The target was a DUF1840 domain-containing protein from Pseudomonadota: MLITFRCKAYANITMFGDVGLQMLKLMGHSETVPGAILANDVPQALEQLKAAVEVEKRKAANAEPENDSDEDAEPAISVNHRALPLIELLSAAVKEKCDVMWEST

The starting binder was a nanobody, numbered sequentially along its chain: DVQLVESGGGLVQPGGSLRLSCAASGFVSSLDYESWFRQAPGKEREFIGAINVRSGTLYYADSEKGRFTISRDNSKNTLYLQMNSLRPEDTAVYYCAADRWSGTVAARDWEYWGQGTLVTVSS

This is the structural model for those sequences.
Amino acid sequence: MLITFRCKAYANITMFGDVGLQMLKLMGHSETVPGAILANDVPQALEQLKAAVEVEKRKAANAEPENDSDEDAEPAISVNHRALPLIELLSAAVKEKCDVMWEST
Amino acid sequence: DVQLVESGGGLVQPGGSLRLSCAASGFVSSLDYESWFRQAPGKEREFIGAINVRSGTLYYADSEKGRFTISRDNSKNTLYLQMNSLRPEDTAVYYCAADRWSGTVAARDWEYWGQGTLVTVSS
Repeated sequence: MLITFRCKAYANITMFGDVGLQMLKLMGHSETVPGAILANDVPQALEQLKAAVEVEKRKAANAEPENDSDEDAEPAISVNHRALPLIELLSAAVKEKCDVMWEST
Repeated sequence: DVQLVESGGGLVQPGGSLRLSCAASGFVSSLDYESWFRQAPGKEREFIGAINVRSGTLYYADSEKGRFTISRDNSKNTLYLQMNSLRPEDTAVYYCAADRWSGTVAARDWEYWGQGTLVTVSS
């Protein structure tokens, strides 16, 4: 399944289902689709997502490499890169005080 | 560095079938996703579907309603798009794309692209 995040202040973001569910978890929300976060609650969700990304970056920085593999760094880089579009959407929603919604598409 | 080469495009009658191939070469072990897009004249590139190359999970846009099937031959690093029940509105340049980090269907988020292969559906 695909998950589309939207708010009035930003272009829609459509993610692969597994990525979208991961993002909901990192935002501190239940992994339910469809769903919404009211405008007053969006700042907390944004801060939780940013904090979760920082935690993953620290885990990668402290991990011991195995056979010169960057397997632990790949999850942290992947989470950071995947979160950027949603961080932008949430930031726009905070600025314009908009609800954020998502649904399967 | 990753290189993608599409093949299999051509002229086909409405109702016909066509199978597209996308051969990947270079540093393919770094990829997480491979996808098909298409671009009709005067339109934006449109997401068709993708595979997570590590899990085998498939993702499809709603627009084709099950007429298209994505598969991958991991031994050849080749992605396929099987297109059935073709219609004139399926006329487009078809692209394969690959990426290490993308989690979205937005074309601008994809790192590697093939040259495209033209599919024309006309009687």

Every structure and every effect on binding described here was predicted by computer rather than measured.

The first candidate carried T104Q in the binder's CDR3 and was, by the model, about as likely to bind as the start. Threonine had only grazed the target, whereas glutamine reached target I13 and P85. Binder Y33 gained a hydrogen bond to target R82, but binder D32 lost its salt bridge there, so gains and losses may have cancelled. The start remained the parent sequence.

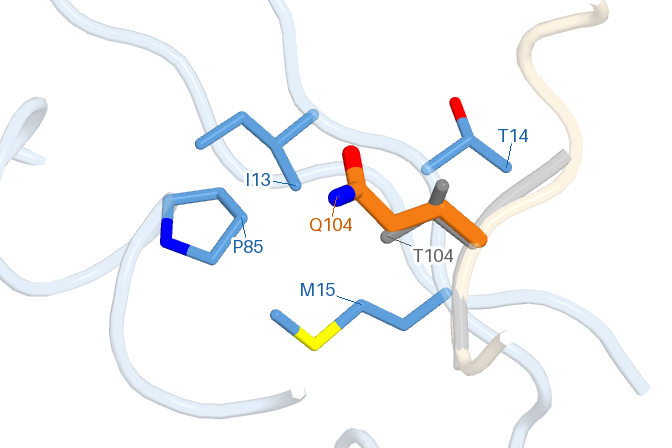
T104Q is shown with the old side chain gray, the new one orange, and target I13, T14, M15 and P85 blue. Here and below, any dashes link polar atoms that lie close in one sampled model; the description keeps to bonds found in a majority of the models.

Y59W, in CDR2, left the predicted likelihood of binding about the same. Tryptophan lay against target L2 and F16 as tyrosine had, but gave up the hydrogen bond to target D18, suggesting that this bond was dispensable here. The edit was not kept.

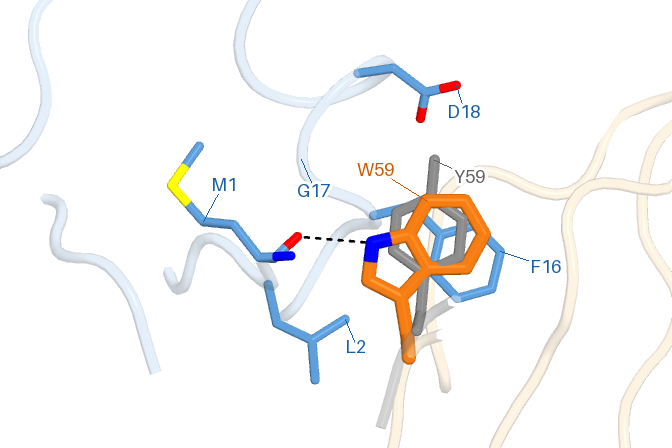
Y59W is shown beside target L2, F16 and D18.

W110F, in CDR3, made the nanobody more likely to bind, by the model. Both rings touched target F16, and binder Y59 gained contact with target M1. The smaller ring may have let the surfaces settle together more easily. This candidate became the parent sequence.

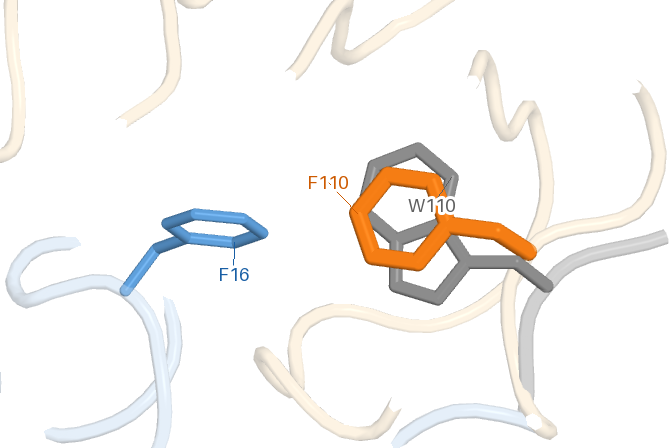
W110F is shown beside target F16.

With Y59R, the model judged binding far less likely. Tyrosine had covered target M1, L2 and F16 and hydrogen-bonded to D18, but the arginine variant could not be placed reliably. A charged group may have suited that nonpolar patch poorly, and the edit was dropped.

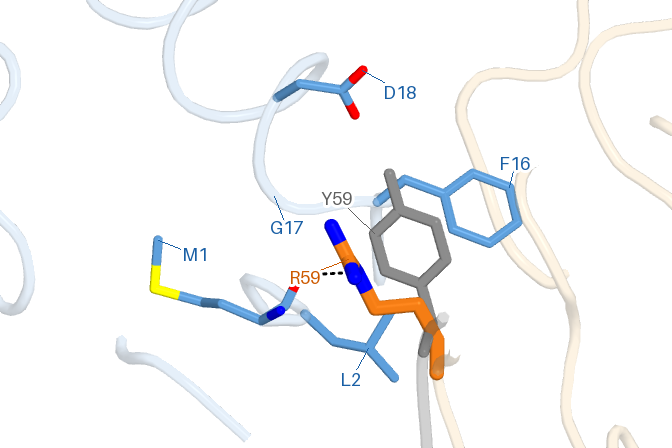
Y59R is shown with target M1, L2, F16 and D18.

D32E in CDR1 and G103E in CDR3 together made predicted binding less likely. E32 preserved the salt bridge to target R82. E103 pressed against target H81, R82 and P85 but lacked glycine's backbone hydrogen bond to target F16, and binder V105 lost touch with target L2. This candidate alone could not separate the edits, and neither was kept.

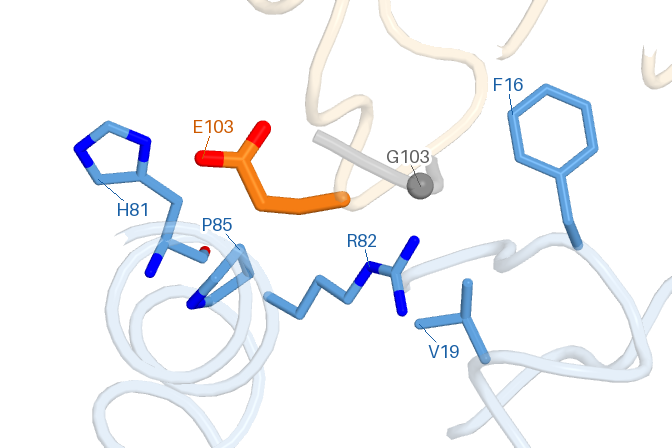
G103E is shown with target F16, H81, R82 and P85.

G103E by itself was also less likely to bind, by the model. Despite a new hydrogen bond to target H81, the backbone bond to target F16 and binder V105's contact with target L2 again disappeared. This edit was thus sufficient for a setback without D32E, and it was discarded.

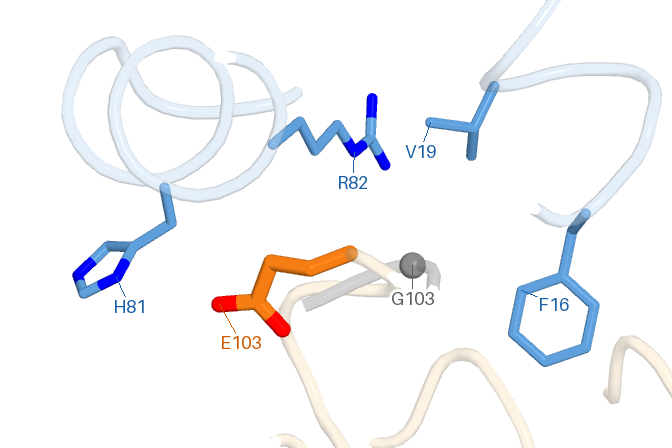
G103E is shown with target F16, V19, H81 and R82.

S35R, in CDR1, gave a candidate computed to be far less likely to bind. Serine had scarcely reached target F16. Arginine rested against it, but binder W101, V105 and F110 lost their contacts with target I77, L2 and F16, respectively. The long, charged side chain probably displaced CDR3, and serine stayed.

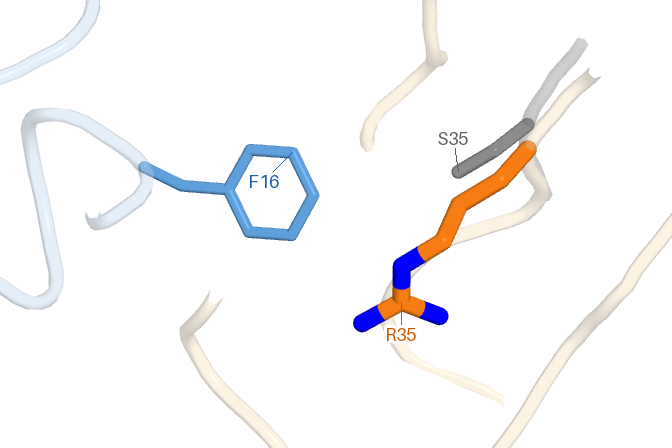
S35R is shown beside target F16.

Y33V, also in CDR1, made little difference to the modelled likelihood of binding. Valine still touched target F16, without tyrosine's contact with target V19 or hydrogen bond to D18. Among other shifts, binder D32 lost its salt bridge and binder W101 reached F16. A small nonpolar residue apparently sufficed, but the parent sequence was unchanged.

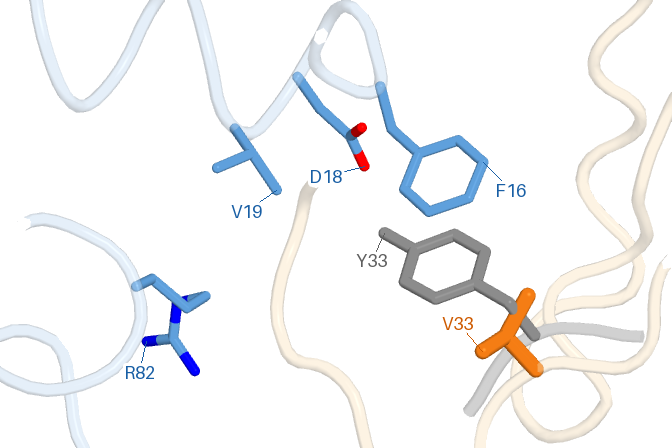
Y33V is shown with target F16, D18, V19 and R82.

The model rated G103L less likely to bind than the parent sequence. Leucine leaned on target H81, R82 and P85, while the backbone bond to target F16 and binder V105's contact with target L2 were lost. Since an uncharged residue repeated glutamate's losses, bulk seemed a better explanation than charge. Glycine was retained.

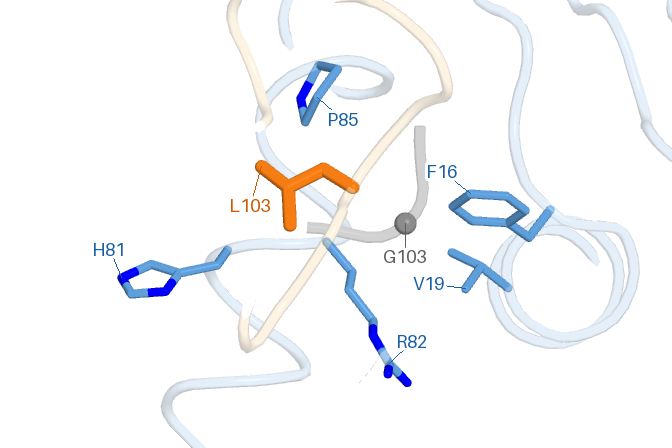
G103L is shown with target F16, H81, R82 and P85.

G103Y made predicted binding far less likely. Tyrosine kept the backbone bond to target F16, touched target H81, R82 and P85, and hydrogen-bonded to the H81 backbone, so the contacts did not explain the result. Glycine, which again stayed, may have offered a compactness or backbone freedom that all three replacements lacked.

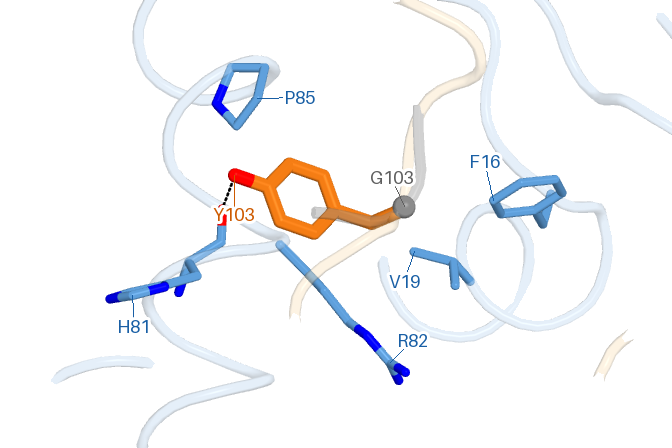
G103Y is shown with target F16, H81, R82 and P85.

Y59V was about as likely to bind as the parent sequence, by the model. Valine maintained the contacts with target M1, L2 and F16 without bonding to D18. As with tryptophan, covering the nonpolar patch seemed enough in this background. The edit was not adopted.

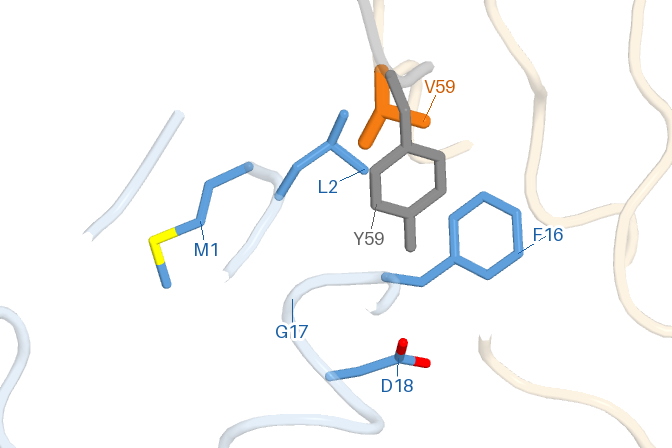
Y59V is shown with target M1, L2, F16 and D18.

W101Y, in CDR3, left the computed likelihood of binding essentially unchanged. Either aromatic residue lay against target I77 and H81 and made a backbone hydrogen bond with target R82, so the smaller ring appeared to do the same job. The parent sequence stayed as it was.

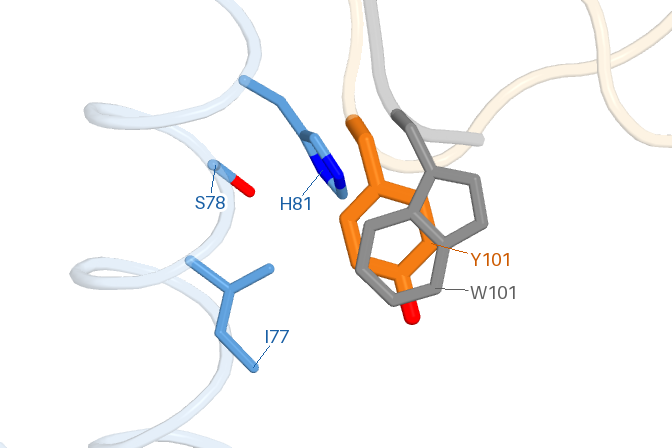
W101Y is shown beside target I77, S78 and H81.

Combining Y33I with W101Y made the nanobody more likely to bind, by the model. Isoleucine kept the contact with target F16 but not those with V19 and D18, while Y101 added target S78. Binder Y59 shifted its packing from target M1 to D18, and binder F110 drew away from F16. Because W101Y alone had been neutral, the gain presumably came from isoleucine's nonpolar fit or from the combination. Both edits entered the parent sequence.

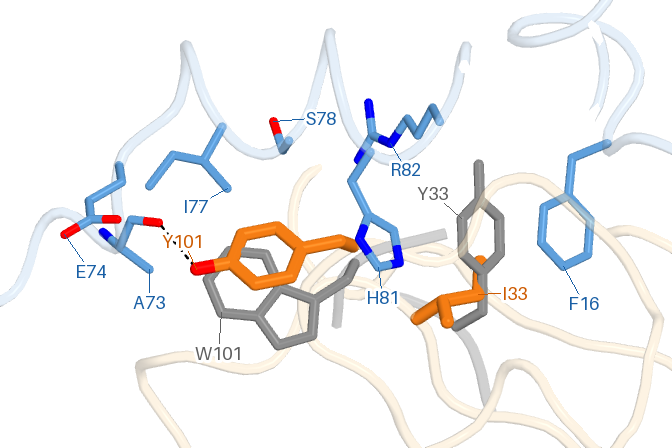
Y33I and W101Y are shown with target F16, I77, S78, H81 and R82.

After V105Q, in CDR3, predicted binding was far less likely. Glutamine retained the contact and backbone hydrogen bond with target T14, but lost valine's contacts with target L2 and F16. A long polar side chain probably fitted these strand residues less well than a short branched one. The edit was dropped.

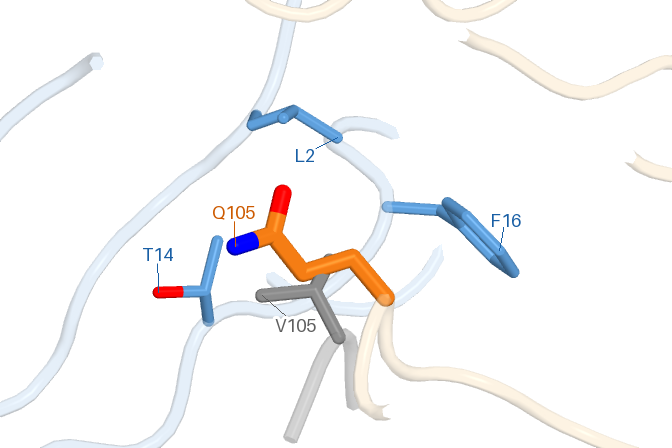
V105Q is shown beside target L2, T14 and F16.

The Y59P candidate was far less likely to bind, by the model. Tyrosine had touched target F16 and hydrogen-bonded to D18, whereas proline yielded no dependable complex. Proline restricts the backbone and lacks an amide hydrogen, so it may have distorted CDR2. It was not kept.

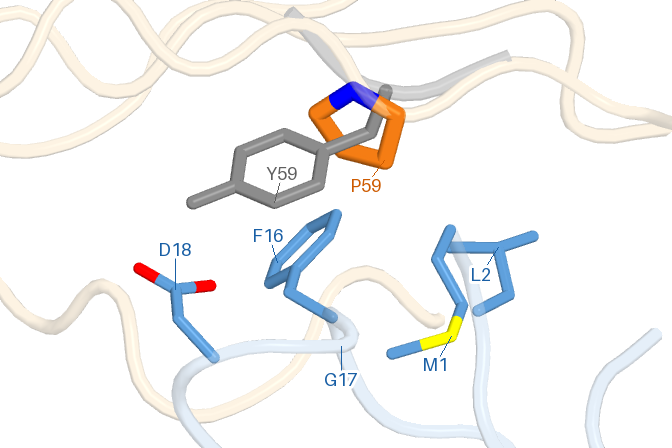
Y59P is laid onto the parent sequence's pose, beside target L2, F16 and D18.

Y59M likewise made modelled binding far less likely. Methionine reached target F16 but lost both the packing and the hydrogen bond with target D18. Valine and tryptophan had shed that bond harmlessly in earlier parent sequences, so its loss was an incomplete explanation. Methionine's flexibility or the changed background may have mattered, and tyrosine stayed.

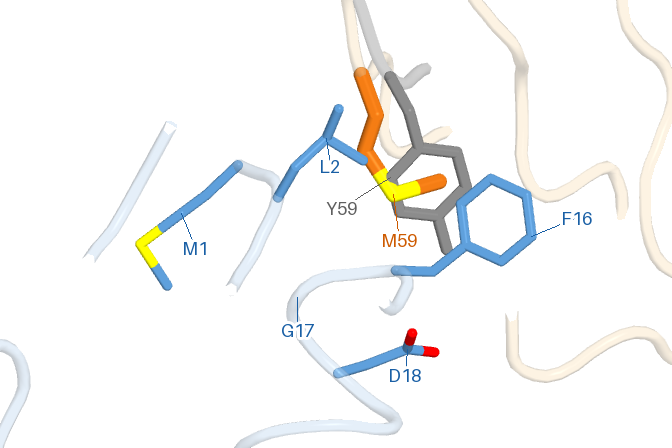
Y59M is shown with target L2, F16 and D18.

Y59T paired with T104M was far less likely to bind, according to the model. In the parent sequence, Y59 had engaged target F16 and D18, and T104 had touched target P85. The variant had no trustworthy placement, so neither edit could be singled out, and both were discarded.

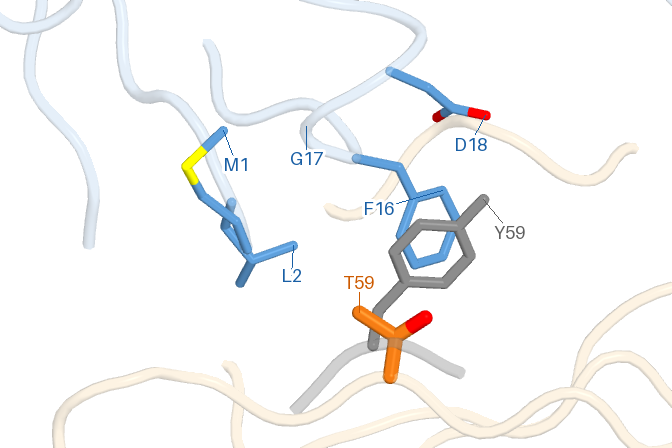
Y59T is shown with target L2, F16 and D18.

With V105T, the model found binding more likely. Threonine preserved the backbone bond to target T14 and the contacts with target L2 and F16, though it no longer packed against T14. It shares valine's branched shape, and its hydroxyl may have suited a partly exposed site, but no new contact explained the gain. The edit joined the parent sequence.

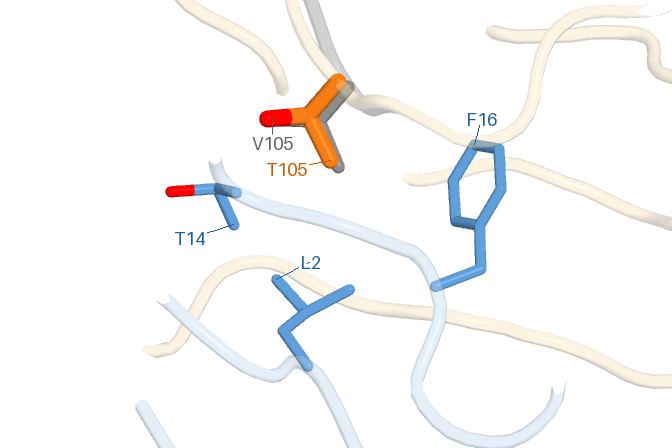
V105T is shown beside target L2, T14 and F16.

F110W made predicted binding less likely. Tryptophan sat against target F16, which phenylalanine now only brushed, but binder D32 lost its salt bridge to target R82 and binder T104 left target P85. The larger ring seemed to gain local contact at the expense of the wider fit, and phenylalanine stayed.

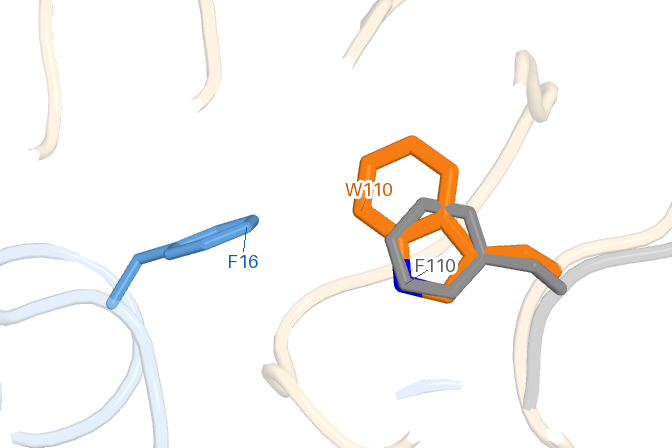
F110W is shown beside target F16.

The best design carried Y33I, W101Y, V105T and W110F. By the model it was far more likely to bind than the start, with an interface predicted at moderate confidence. Its sequence was: DVQLVESGGGLVQPGGSLRLSCAASGFVSSLDIESWFRQAPGKEREFIGAINVRSGTLYYADSEKGRFTISRDNSKNTLYLQMNSLRPEDTAVYYCAADRYSGTTAARDFEYWGQGTLVTVSS

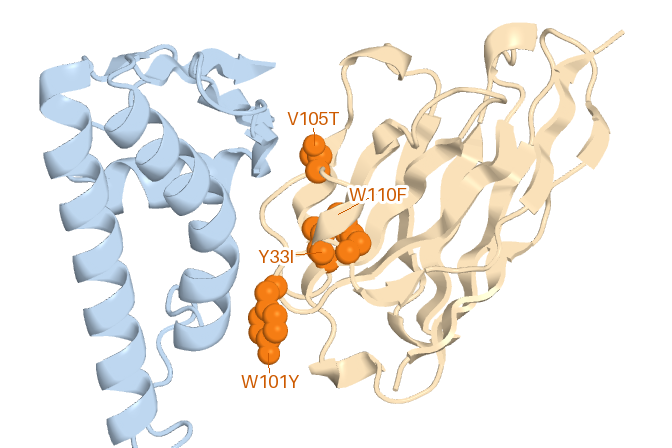
The final complex is shown with the target pale blue, the binder pale orange and the changed side chains as orange spheres.

The predictions favored a binder that surrounded target F16 with nonpolar surface, supplied by binder I33, F47, A50, Y59 and T105, while the backbones of binder G103 and T105 hydrogen-bonded to the target strand at F16 and T14. On the helical side, they favored an aromatic residue at binder position 101 against target I77, S78 and H81, with binder D32 pairing with target R82 and binder T104 touching target M15 and P85.

The preferred binder residues were glycine at 103, a short branched residue at 105, and phenylalanine over tryptophan at 110. Tyrosine was never bettered at 59, although valine and tryptophan were tolerated in earlier backgrounds. The predictions argued against bulk at 103, arginine at 35, glutamine at 105, and arginine, proline or methionine at 59.